Scientist: The target is a bacterial virulence factor domain-containing protein: MATYKILYWQEVPSQIRAEDGEDEITLPMPPKFMERIDQLATQRGLHGSDDYLAQWRWSDEEEREGSAQEVAEAVKAELESNCP

The starting minibinder has 65 residues: GPDERELARIFLRILERVLRDPELIKNYEEAIELVKKEAPGFPEEDVELVASPVWVRLHYYKSKQ

Backbone model:
């Protein structure tokens, strides 16, 4: 049993943090997600500002069966499949 | 909150240093420790909200090398 949360910038996920009491795993999303964040930040006039930092947020924590690594990888795969 | 500007300044300063010297932090935990050093007394949640984007951005930077 692991808990996990997702770091978002506005609507874009950037990494997963998962913990299971033995391990703590941080798993970044593929590079295209950070590229999307940079693109949106520029388009929305937020890059290099206090407002840019304010857009980062952690999701609520959720539980899922598996190790921290297994859960982080499963969540990453799900987020990748939902990407337009 | 009243410390949002200070956190933003810390974020930008740390990010600039890390991108100039990527060996400053080698894992997520070292990013946390660096932010704690720059922002003593801040809640762990605020520390994570600064350290996590720094780590993601460094990871992205390295993936493009």
């Amino acid at each position: 049993m692991a808990t996990y949360k997702i770091l978002y910038w506005q609507e874009v996920p950037s990494q997963i943090r998962a913990e299971d009491g033995e391990d703590e795993i941080t798993l970044p999303m593929p590079p295209k997600f950070m590229e999307r964040i940079d693109q949106l930040a520029t388009q929305r006039g937020l890059h290099g500002s206090d407002d840019y930092l304010a857009q980062w947020r952690w999701s609520d924590e959720e539980e899922r069966e598996g190790s921290a690594q297994e859960v982080a990888e499963a969540v990453k795969a799900e987020l990748e499949s939902n990407c337009p | 909150g009243p410390d949002e500007r200070e956190l933003a300044r810390i974020f930008l300063r740390i990010l600039e240093r890390v991108l100039r010297d990527p060996e400053l932090i080698k894992n997520y935990e070292e990013a946390i420790e660096l932010v704690k050093k720059e922002a003593p007394g801040f809640p762990e949640e605020d520390v994570e909200l600064v350290a996590s984007p720094v780590w993601v951005r460094l990871h992205y930077y390295k993936s493009k090398q």

Where do they meet?

Colleague: The binder's third helix lies across target strands bearing Gln15, Thr26 and Trp56, and reaches the helix bearing Met34. Its first helix meets target Asp50 and Leu53, and its second meets Arg17. All structures and outcomes here are computed, not measured.

Scientist: What about Y60H with S63N? Binder Tyr60 packs against target Pro31, Met34 and Glu35, hydrogen-bonding to the last, while Ser63 grazes Pro31.

Colleague: The pair badly underperforms the start in silico, with no reliable placement. Losing tyrosine's reach may matter, but the two edits can't be separated.

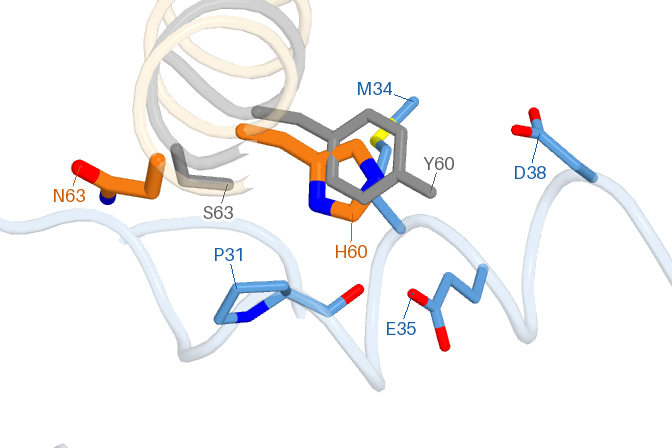
Y60H and S63N near target Pro31, Met34, Glu35 and Asp38, with old side chains gray, new ones orange and target residues blue. Each close-up shows one of several predicted models, with close polar atoms joined by dashes; some don't hold up in repeat predictions, and the text doesn't count them.

Scientist: And S63W alone, at that light contact with Pro31?

Colleague: It is expected to hurt. The binding mode becomes uncertain, perhaps because tryptophan crowds this edge.

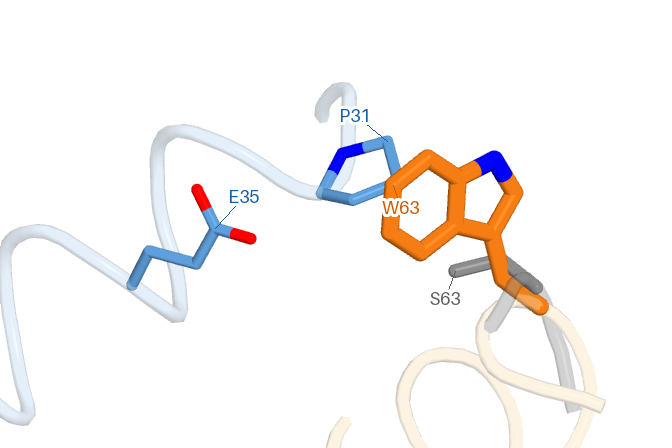
S63W beside target Pro31 and Glu35.

Scientist: Does S63M, a flexible replacement for the same serine, differ?

Colleague: It also underperforms in silico, again without a dependable pose. This position may prefer something small.

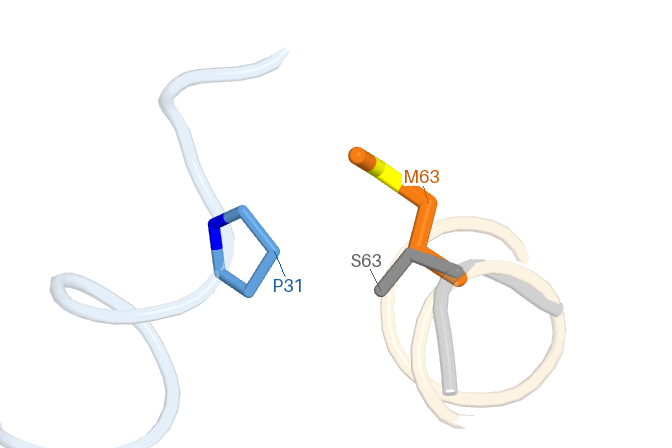
S63M beside target Pro31.

Scientist: In the first helix, Glu4 has no steady target contact. What does E4R do?

Colleague: It outperforms the start in silico and becomes the incumbent, our best design so far. Arg4 packs against target Ala54, and binder Val56 gains Met34. Reversing the charge may also suit the target's nearby aspartates.

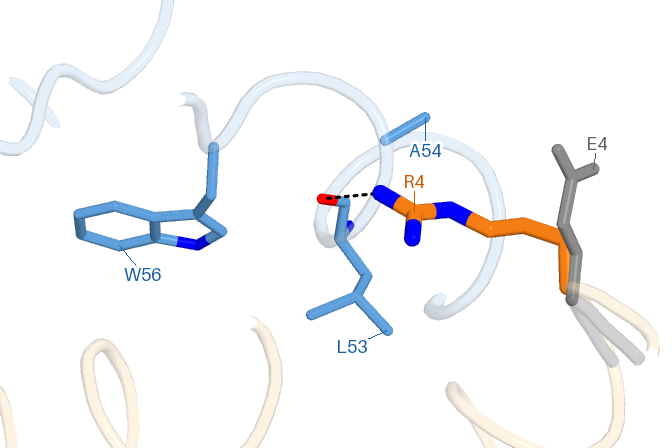
E4R near target Leu53, Ala54 and Trp56.

Scientist: Binder Arg57 touches target Met34, forms a salt bridge with Asp38 and hydrogen-bonds to Tyr52. How does R57I fare?

Colleague: It is expected to help, and is kept. Ile57 meets target Trp56, while binder Trp55 gains Gln15, Thr26 and Pro28. The Val56 contact with Met34 goes, as do polar links from binder Tyr60 and Lys64 to Glu35. Nonpolar packing on the strands apparently outweighs those losses.

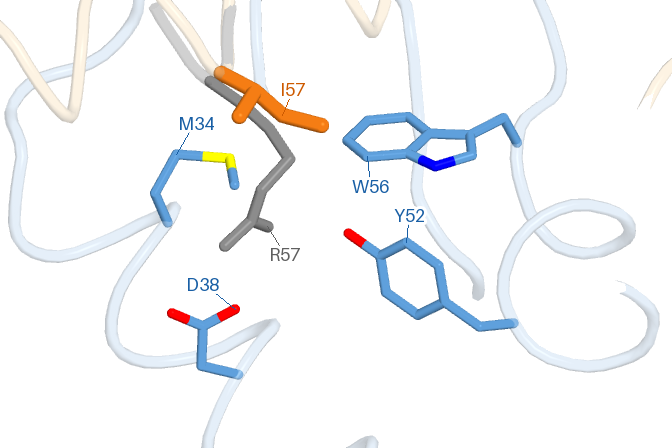
R57I among target Met34, Asp38, Tyr52 and Trp56.

Scientist: Binder Phe11 rests on target Leu53. What about F11H?

Colleague: That design underperforms the incumbent in silico. His11 still touches Leu53, but a smaller, more polar ring probably covers leucine less well. Binder Trp55 also loses Gln15.

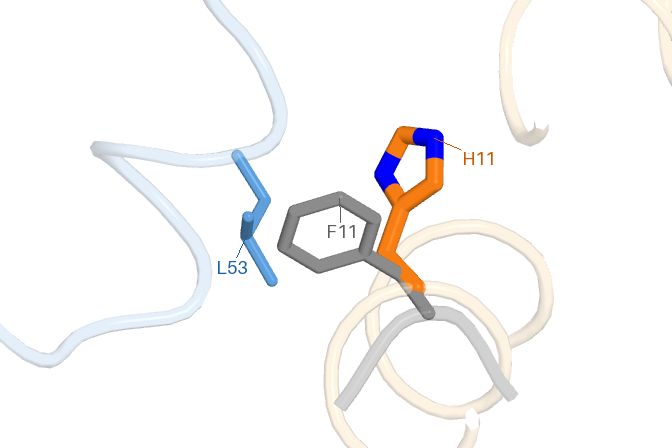
F11H beside target Leu53.

Scientist: Binder Ser52 packs against target Leu7 and Trp58, with a backbone hydrogen bond to Gln15. What happens with S52G?

Colleague: The edit is expected to help and joins the incumbent. The serine's packing goes, but the Gln15 bond stays. Binder Glu48 trades packing on Trp58 for a backbone hydrogen bond to it, and Ala8 eases off Asp50. Glycine may let the helix settle closer to the strands.

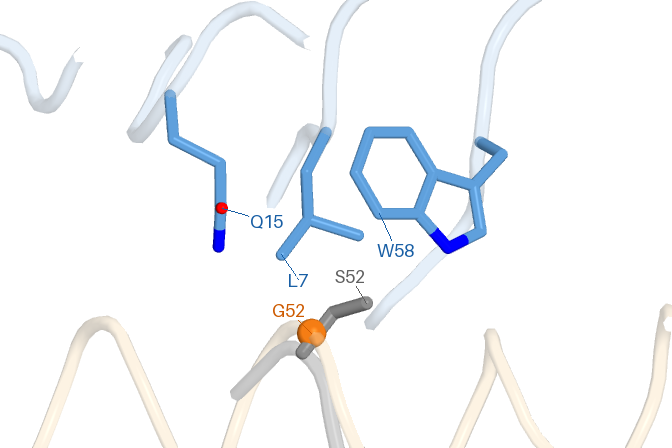
S52G near target Leu7, Gln15 and Trp58.

Scientist: And G52Y, where glycine offers just that backbone bond?

Colleague: It is expected to hurt greatly. No convincing pose emerges, consistent with too little room for a ring.

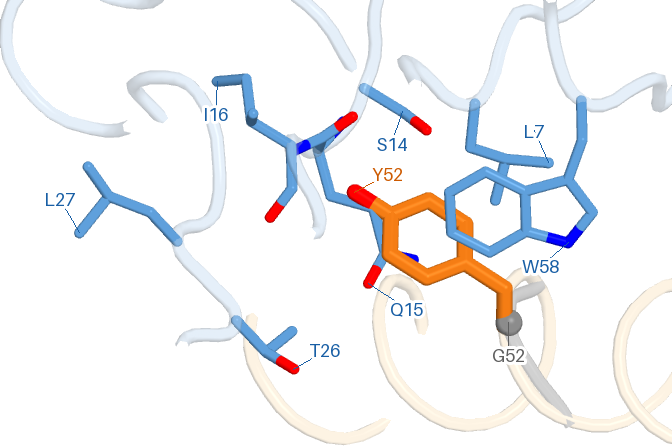
G52Y laid onto the earlier design's pose, near target Leu7, Gln15, Thr26 and Trp58.

Scientist: Binder Trp55 spans target Gln15, Thr26 and Pro28. How does W55Y compare?

Colleague: It ties in silico, so the incumbent stays. Tyr55 holds only Thr26, suggesting the wider coverage is dispensable.

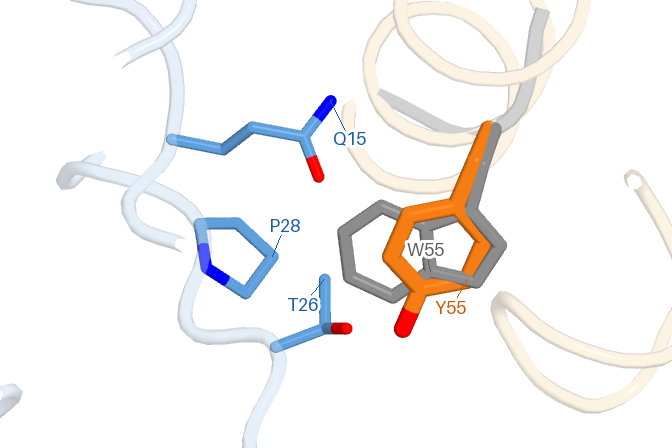
W55Y beside target Gln15, Thr26 and Pro28.

Scientist: What of L12M? Binder Leu12 makes no lasting target contact.

Colleague: Little change is expected, and it isn't kept. Met12 also stays off the target, though binder Ala8 regains Asp50.

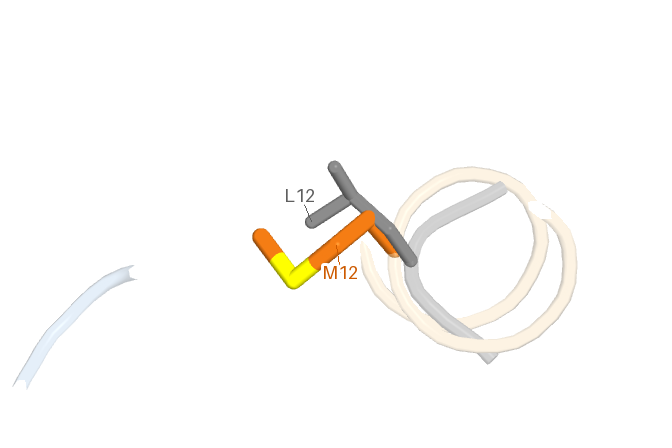
L12M, with no target residue close enough to draw.

Scientist: Binder Glu29 forms a salt bridge with target Arg17 but sits near the like-charged Glu24. What about E29F?

Colleague: The design is level in silico, and we keep glutamate. Phe29 finds no steady partner, though binder Ala8 meets Asp50 and Phe11 meets Tyr52. Removing an attraction and a repulsion together may cancel out.

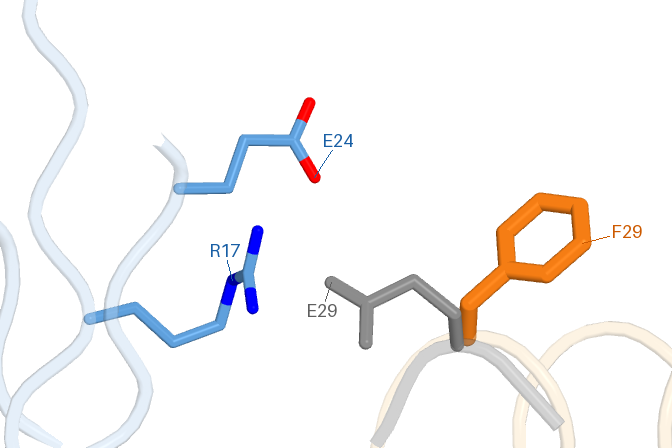
E29F near target Arg17 and Glu24.

Scientist: Suppose G52K and Y60K come together, replacing the glycine bonded to target Gln15 and the tyrosine on Pro31, Met34 and Glu35?

Colleague: They underperform by a wide margin in silico, and the binder docks differently. Lys52 only brushes target Leu53, while Lys60 hydrogen-bonds to the backbone of Ala54 and Trp56. Crowding at 52, the lost ring at 60, or both could be responsible.

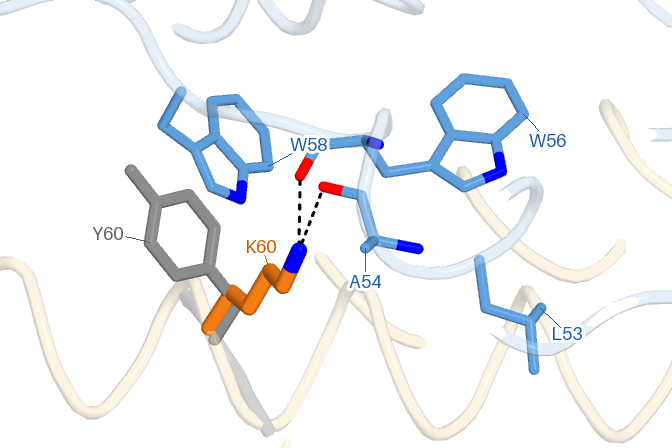
Y60K near target Leu53, Ala54, Trp56 and Trp58, with the old binder laid onto the new pose.

Scientist: Binder Ala8 just skims target Asp50 and Leu53. What does A8K bring?

Colleague: No real difference is expected, so alanine stays. Lys8 packs against both and forms a salt bridge with Asp50. The cost of desolvating and ordering lysine may offset that.

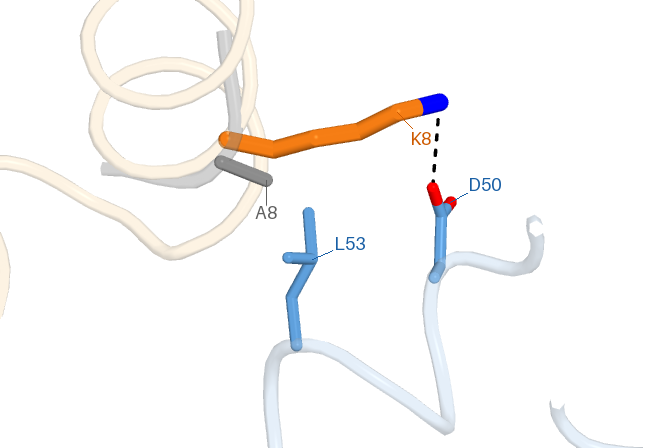
A8K beside target Asp50 and Leu53.

Scientist: How about P53V with W55Y? Binder Pro53 touches target Leu7 and Trp56, and Trp55 covers Gln15, Thr26 and Pro28.

Colleague: Together they outperform the incumbent in silico, and both are kept. Val53 retains Trp56 and Tyr55 retains Thr26. Binder Ala8, Phe11 and Leu49 gain target Asp50, Tyr52 and Arg57 respectively, while Ile57 leaves Trp56. Since W55Y alone is neutral, valine probably contributes, perhaps by relaxing the helix backbone, though it may need the tyrosine alongside.

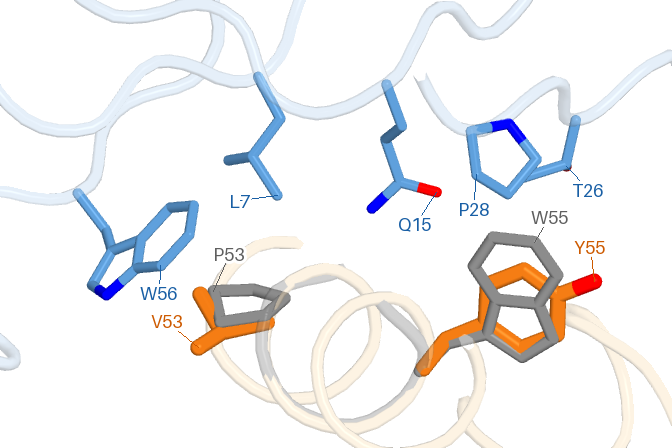
P53V and W55Y near target Leu7, Gln15, Thr26, Pro28 and Trp56.

Scientist: Binder Glu30 has no regular target partner. Does E30D matter?

Colleague: It matches the incumbent in silico and is set aside. Asp30 keeps the charge and likewise has no partner.

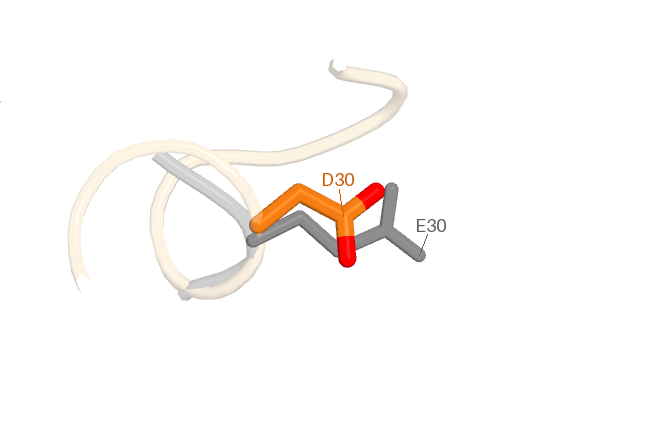
E30D, with no target residue near enough to show.

Scientist: And D3Y with H59M? Binder Asp3 lacks a steady contact, while His59 leans on target Pro28.

Colleague: The pair is expected to be neutral, and neither is kept. Tyr3 stays clear and Met59 still meets Pro28, so the interface changes little.

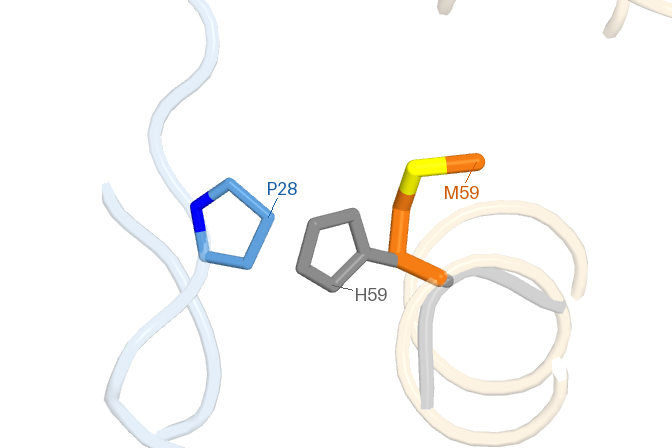
H59M beside target Pro28.

Scientist: Binder Leu49 packs against target Trp56 and Arg57. What about L49E?

Colleague: Expect it to hurt. Glu49 makes only glancing contact with target Leu53, Trp56 and Trp58, and binder Phe11 loses Tyr52. A carboxylate probably suits this largely nonpolar patch poorly.

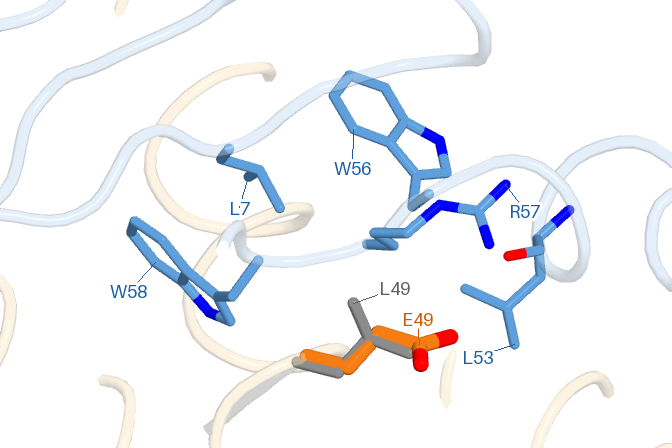
L49E near target Leu7, Leu53, Trp56, Arg57 and Trp58.

Scientist: Which design is best overall?

Colleague: The one carrying E4R, S52G, P53V, W55Y and R57I. It far outperforms the start in silico, with a confidently predicted interface: GPDRRELARIFLRILERVLRDPELIKNYEEAIELVKKEAPGFPEEDVELVAGVVYVILHYYKSKQ

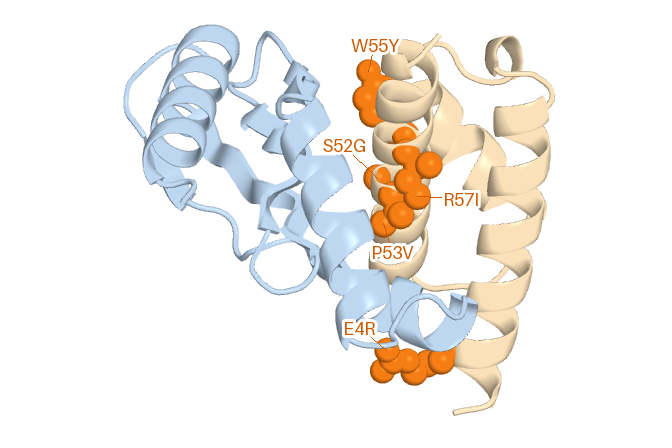
The final complex, with the target pale blue, the binder pale orange and side chains that differ from the start as orange spheres.

Scientist: So what does this target want from a binder?

Colleague: The predictions favor a closely seated third helix with nonpolar packing. That means binder Leu49 and Val53 against target Trp56, glycine at 52 bonding to Gln15, and an aromatic at 55 on Thr26. Binder Val56 and Tyr60 cover Met34, and Phe11 covers target Tyr52 and Leu53. Binder Tyr28 and Glu48 also contact the strands, but are untested. Arginine at 4 and isoleucine at 57 are favored, although neither holds a steady contact in the final model.

The predictions argue against bulk at binder positions 52 and 63, an acid at 49 and histidine at 11. Replacing Tyr60 looks risky, though it is only changed in pairs. Salt bridges from positions 8 and 29 bring no clear predicted advantage.